The surface covered by the binder lay along one helix of the target, an acetyltransferase domain-containing protein, and extended onto the neighboring strands. The binder was a 69-residue minibinder.

Target sequence: MPEIEIRPVSAKDFFSYPEARRLIKEYSKECANRTLAASPPNEDQYLKLEDMGLLKAAGAFNGDTMVGFVVVVFSFVPHFKEETLASTESLFLSKSFRTGNNGLKLLQWARNTAVLFGSAGLFVSAPAGSRLEKLLSHKAEKTNSVFFLEGLCS

Starting binder: SDPDLRTLAKIFIDFAKKAKDKEILAKRIFAYLREDREDPRRFLEILERENPKIFEEFRPYLMEELRKS

A model of the two together, with the target as the first chain:
């Protein structure tokens, strides 16, 4: 069974890994929102968020090869004084490595990171009907539904 | 377990490098260790091994939390 190691990576270093572009393409192919799936990542915004201390990232590694990633972003919510929200901005593991507890390792890293940041909790988004959604239904409380309103202009 | 504690230590080190409030970060890690029923003495051994400089910078805060636990 292929084992992975979770290592923190800077946003700068993430885009330097040879596998990064391929993993991003694989992630986009599995994205449930077809409108957003066509957009490439904005590397400059990842760097800016990290510099502000509002982004933490990790890679999943098989040896020296990156086979997955998780990006956690933090936001302040003015409506809830002194609370921050932690969210998985992205969470992806290459298909051949979705065995054993490998997906849970990425999720646990994100949870630990949110705790140490001081967030009240971690919001994890999953594509509707996905394997990740099924996993989360056994591990977490579903508190919200999110709906995408397409075609707001005609 | 030791691999889980090593992963946690690496996350702690990453936050510690930019921490503005060392006492708060130390409180957070100990609250986490208590909730997950991890051995705080073993965590501190692993943390010291992983990054002795960060451990020394946080020593007074970590020892205070250990005394409380």

All structures and binding outcomes described here came from computational prediction, not measurement. Each variant was made from, and compared with, the best design so far, called the incumbent.

## Variant 1: F12M+F15M

Two phenylalanines in the binder's first helix became methionines. The starting design had no reliable pose, so their contacts were unknown. With F12M+F15M in the binder, predicted affinity fell. The variant could not be placed reliably either, leaving the loss unexplained, and the start remained the incumbent.

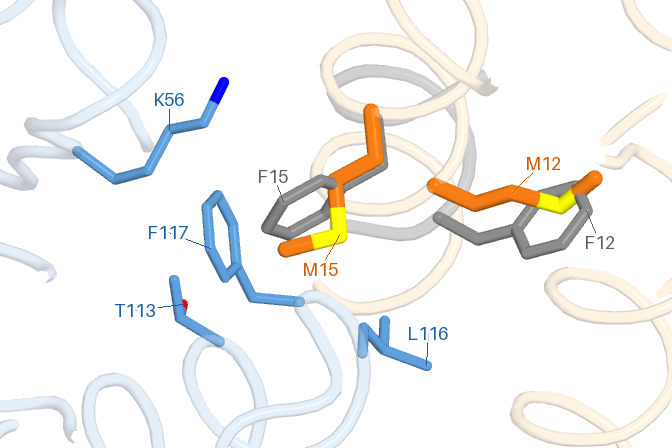
F12M+F15M is shown with target Lys56, Thr113, Leu116 and Phe117, with old side chains gray, new ones orange and target residues blue. Here and below, any dashes link polar atoms that lie close in one sampled model; only those that persist from model to model count as bonds in the text.

## Variant 2: I11T

Binder Ile11, also in the first helix and without known contacts, became threonine. Adding I11T was expected to make binding tighter, and this variant became the incumbent. The binder now took a definite pose, with Thr11 hydrogen-bonded to target Trp109 and resting against Leu116. Threonine probably suited the site by offering both a hydroxyl for the tryptophan's ring NH and a methyl group for packing.

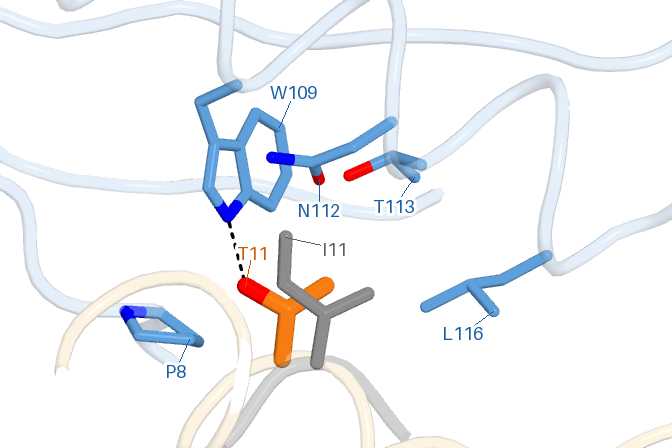
I11T is shown with target Trp109, Leu116 and nearby residues.

## Variant 3: R6K+K10R

Binder Arg6 and Lys10 both formed salt bridges with target Glu5, and Lys10 also lay against target Pro8, near the like charge of Arg7. In the R6K+K10R variant, modelled recognition about equalled that of the incumbent, which stayed. Arg10 reproduced the old contacts, while Lys6 made no lasting ones, suggesting that the salt bridge from position 6 was dispensable.

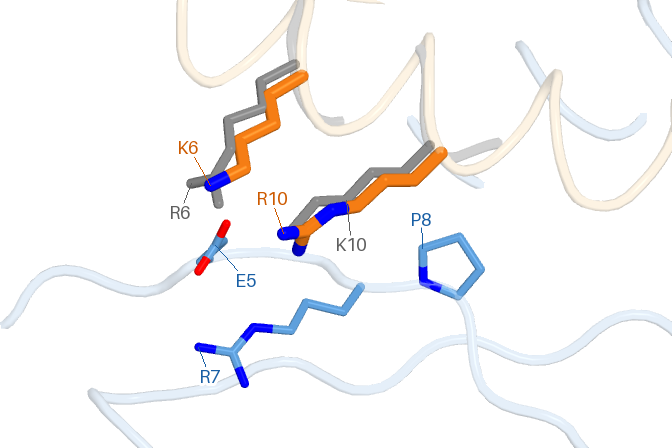
R6K+K10R is shown with target Glu5, Arg7 and Pro8.

## Variant 4: D14K+F15A

The binder was altered by D14K+F15A. Its Asp14 had formed a salt bridge with target Lys56, and its Phe15 had nestled against Lys56, Thr113, Leu116 and Phe117. The predicted grip was greatly loosened, and no reliable pose remained. Either turning a charge attraction into repulsion or removing a well-packed ring could have been responsible.

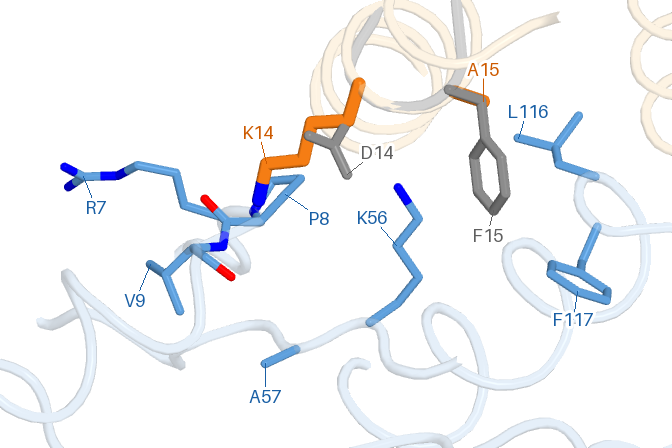
D14K+F15A is laid onto the earlier design's pose, with target Lys56, Leu116 and Phe117 among the residues drawn.

## Variant 5: L8Q

Leu8, in the binder's first helix, leaned on target Asn112. When L8Q went into the binder, computed affinity roughly held, and the incumbent stayed. Gln8 found no steady partner, while binder Tyr32 gained a hydrogen bond to target Asn112 and lost contact with Val115. These changes may have offset one another.

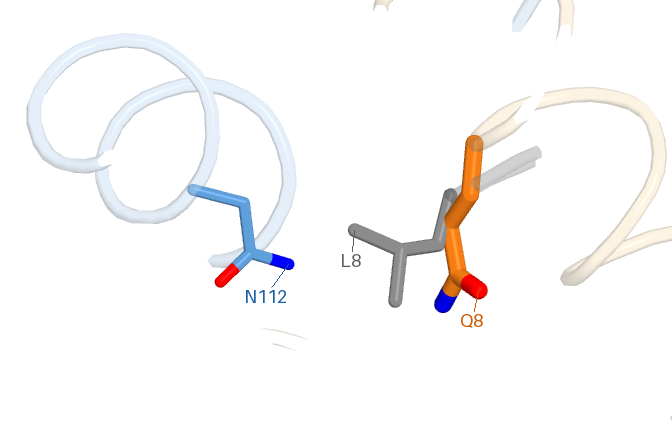
L8Q is shown with target Asn112.

## Variant 6: R6N+D14W

Binder Arg6 and Asp14 made salt bridges with target Glu5 and Lys56, respectively. Adding R6N+D14W was predicted to weaken binding, and the pose became uncertain. Since variant 3 had lost the first bridge without evident cost, exchanging Asp14 for a bulky, neutral tryptophan was the likelier cause, though it was not tested alone.

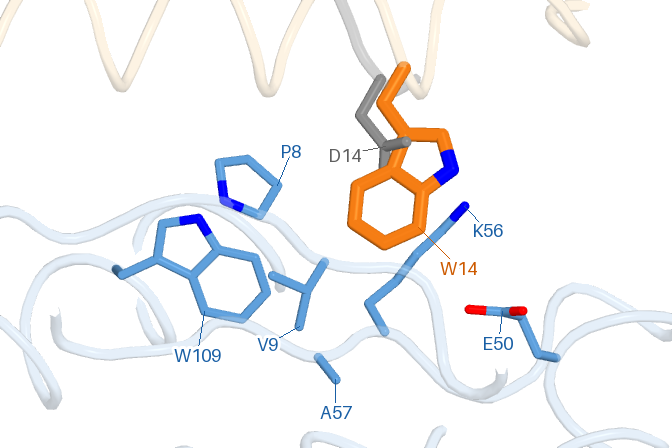
D14W is shown with target Lys56 and surrounding residues, including Pro8 and Trp109.

## Variant 7: I29Y

Ile29, in the binder's second helix, touched target Leu116. In the I29Y variant, predicted recognition was far poorer than in the incumbent. No dependable pose emerged to explain why, but the larger ring may have crowded the interface or disturbed the binder's own helices.

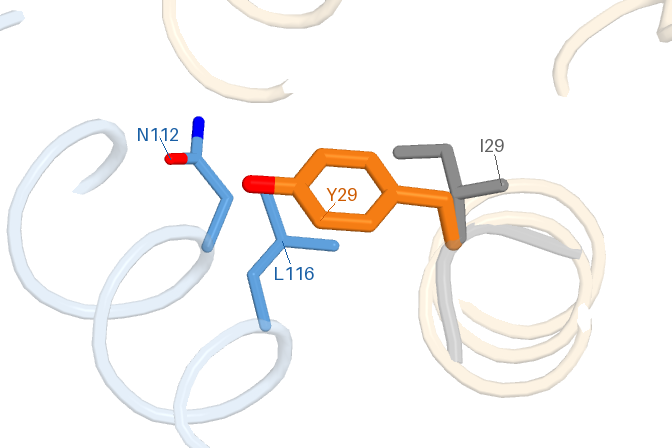
I29Y is laid onto the earlier design's pose, with target Asn112 and Leu116.

## Variant 8: K10L+I29L

The binder was altered by K10L+I29L. Its Lys10 had paired with target Glu5 while lying beside Arg7 and Pro8, and its Ile29 had met target Leu116. The modelled grip was tightened, and both replacements joined I11T in the incumbent.

Leu10 lay against target Arg7 and Pro8, Leu29 only grazed target Leu116, and binder Arg28 gained contact with target Phe117. Nonpolar packing without charge repulsion may have outweighed the lost salt bridge, but neither replacement could be credited separately.

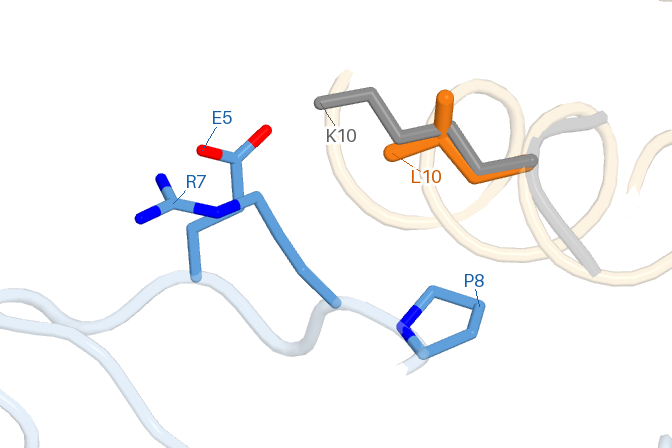
K10L is shown with target Glu5, Arg7 and Pro8.

## Variant 9: L25Y

Leu25, in the binder's second helix, rested on target Leu116. With L25Y in the binder, predicted affinity fell. Tyr25 scarcely reached that leucine, and binder Arg28 lost its packing against target Phe117. The flat, larger ring apparently fitted less well than a branched aliphatic side chain.

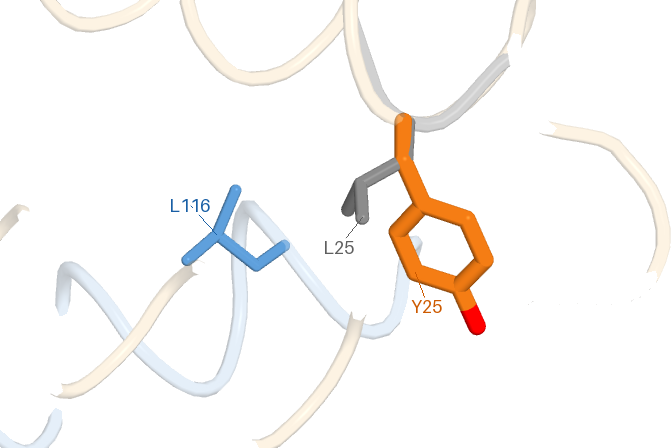
L25Y is shown with target Leu116.

## Variant 10: Y32I

Tyr32, in the binder's second helix, lay across target Arg111, Asn112 and Val115 and hydrogen-bonded to Asn112. Adding Y32I was expected to make binding much tighter, and it was carried into the incumbent.

Ile32 packed against target Asn112, Val115 and Leu116, while binder Arg28 shifted its packing from target Phe117 to Val115. A compact hydrophobic side chain probably matched this valine and leucine patch well enough to more than repay the lost hydrogen bond.

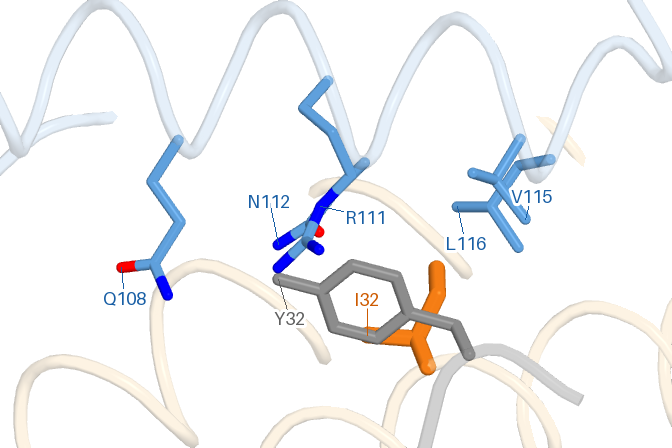
Y32I is shown with target Gln108, Arg111, Asn112, Val115 and Leu116.

## Variant 11: T11F

Binder Thr11 hydrogen-bonded to target Trp109 and packed against both it and Leu116. In the T11F variant, computed recognition was far poorer than in the incumbent. Phe11 touched target Ile6, Arg7, Pro8, Ala58 and Trp109, but lost the hydrogen bond and the Leu116 contact. Touching more residues seemed a poor substitute for a small, specific polar fit.

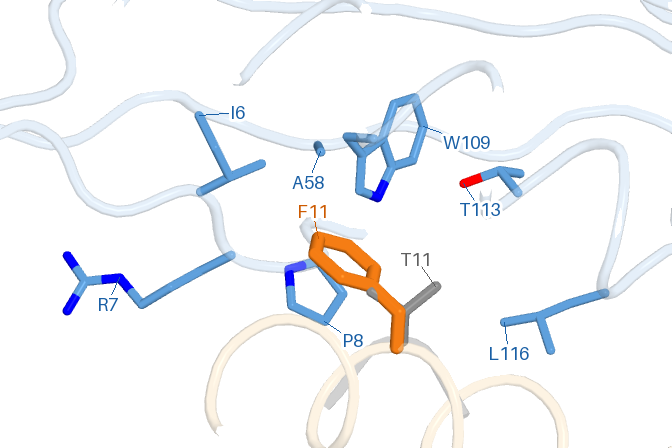
T11F is shown with target residues including Ile6, Pro8, Ala58 and Trp109.

## Variant 12: T11S+F15V

The binder was altered by T11S+F15V. Its Thr11 had engaged target Trp109 and Leu116, and its Phe15 had spanned target Lys56, Thr113, Leu116 and Phe117. The predicted grip was loosened.

Ser11 kept the hydrogen bond without the packing, and Val15 reached only Leu116. Binder Phe12 gained contact with that leucine, but binder Arg28 lost a hydrogen bond to the backbone of target Phe117. Together, the smaller side chains probably left the interface underfilled.

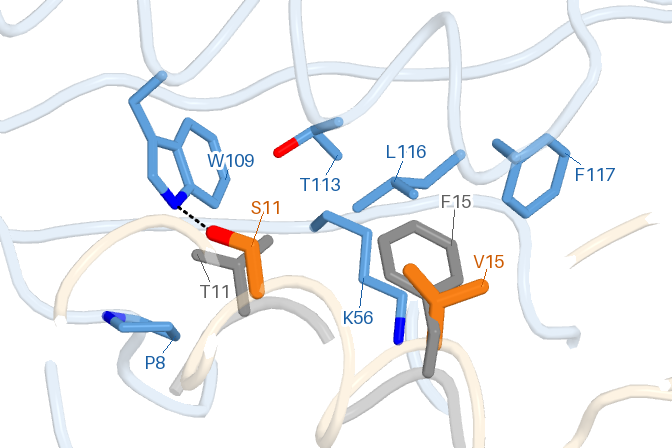
T11S+F15V is shown with target residues including Lys56, Trp109, Leu116 and Phe117.

## Variant 13: L8V+F15R

Binder Leu8 touched target Asn112, while binder Phe15 lay between target Lys56 and the target helix. When L8V+F15R went in, predicted affinity fell sharply. Val8 merely brushed Asn112, Arg15 packed only against target Phe117, and binder Arg28 lost its bond to that residue's backbone. A positive charge in a largely nonpolar site beside Lys56 was a plausible cause, although the shorter Val8 may have contributed.

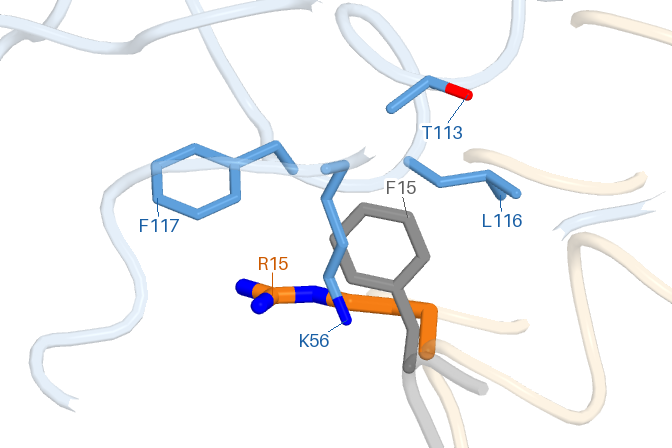
F15R is shown with target Lys56, Thr113, Leu116 and Phe117.

## Variant 14: T11G+I32V

Binder Thr11 contacted target Trp109 and Leu116, and binder Ile32 covered target Asn112, Val115 and Leu116. Adding T11G+I32V was expected to weaken binding. Gly11 offered no hydrogen bond to Trp109 and only skimmed target Pro8 and Leu116, while Val32 fell short of Leu116.

Binder Leu8 also left target Asn112. New contacts from binder Glu35 and Asp36 to target Arg111 and Asn112, respectively, apparently did not compensate, and glycine may also have destabilized the helix.

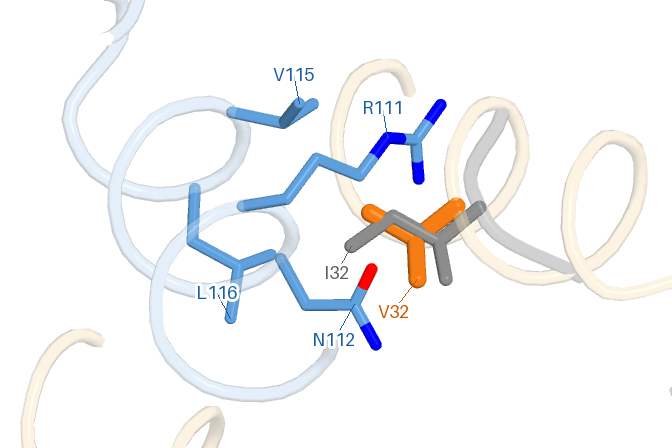
I32V is shown with target Arg111, Asn112, Val115 and Leu116.

## Variant 15: R28M+L29F

Binder Arg28 lay along target Val115, Leu116 and Gly118 and hydrogen-bonded to the backbone of Leu116 and Phe117. Binder Leu29 hardly touched Leu116. In the R28M+L29F variant, modelled recognition was far poorer than in the incumbent.

Met28 still met Val115 and Leu116, and Phe29 packed against Leu116, but the backbone bonds vanished, as did packing by binder Leu8 and Thr11. Methionine's inability to bond to the end of the target helix may have mattered, as may the ring at position 29, echoing variant 7.

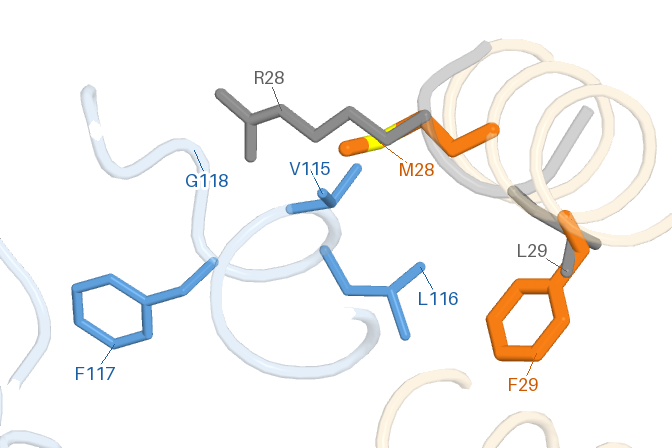
R28M+L29F is shown with target Val115, Leu116, Phe117 and Gly118.

## Variant 16: E35D

The binder was altered by E35D, shortening a second-helix glutamate that only grazed target Arg111. Its predicted grip stayed about as it was, and the incumbent was kept. Asp35 formed a salt bridge with Arg111, which perhaps added little because binder Asp36 already paired with that arginine.

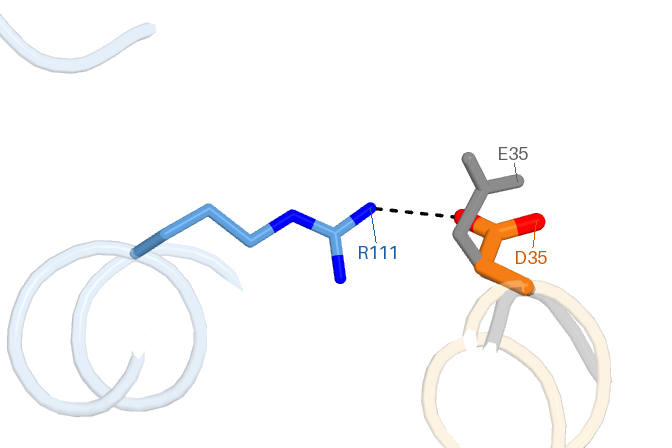
E35D is shown with target Arg111.

## What the predictions favored

The best design carried K10L+I11T+I29L+Y32I. It ranked far above the start in predicted binding and had a confidently modelled interface.

Final binder: SDPDLRTLALTFIDFAKKAKDKEILAKRLFAILREDREDPRRFLEILERENPKIFEEFRPYLMEELRKS

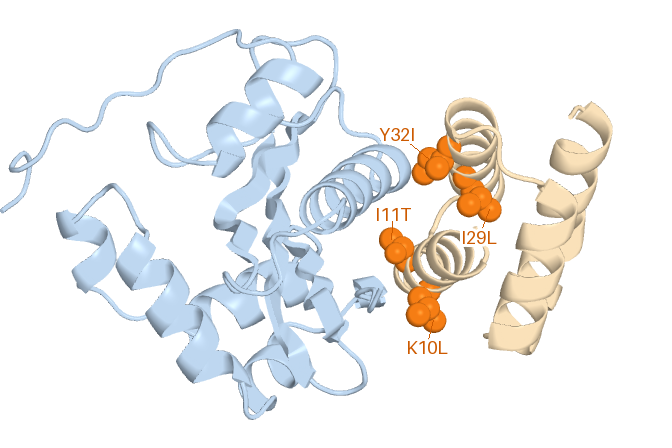
The whole final complex is shown with the target pale blue, the binder pale orange and side chains that differ from the start as orange spheres.

The predictions favored two binder helices gathered around target Leu116. On the first, they preferred a small hydroxyl-bearing side chain, threonine, at position 11 to meet target Trp109. Paired replacements also pointed to phenylalanine at 15, an acid at 14 facing target Lys56, and leucine at 10 beside target Arg7 and Pro8.

On the second helix, they favored aliphatic side chains at 25, 29 and 32, notably isoleucine at 32, and probably arginine at 28 to bond to the target backbone. Binder Thr7 bonded to the backbone of target Ile6, and binder Asp36 to target Gln108 and Arg111, though neither was varied. Positions 6, 8 and 35 each tolerated some change.

The clearest things to avoid were isoleucine or phenylalanine at binder position 11 and tyrosine at 25, 29 or 32. Less directly, the predictions also argued against shrinking Thr11, shrinking or charging Phe15, and giving up the polar contacts of Asp14 or Arg28.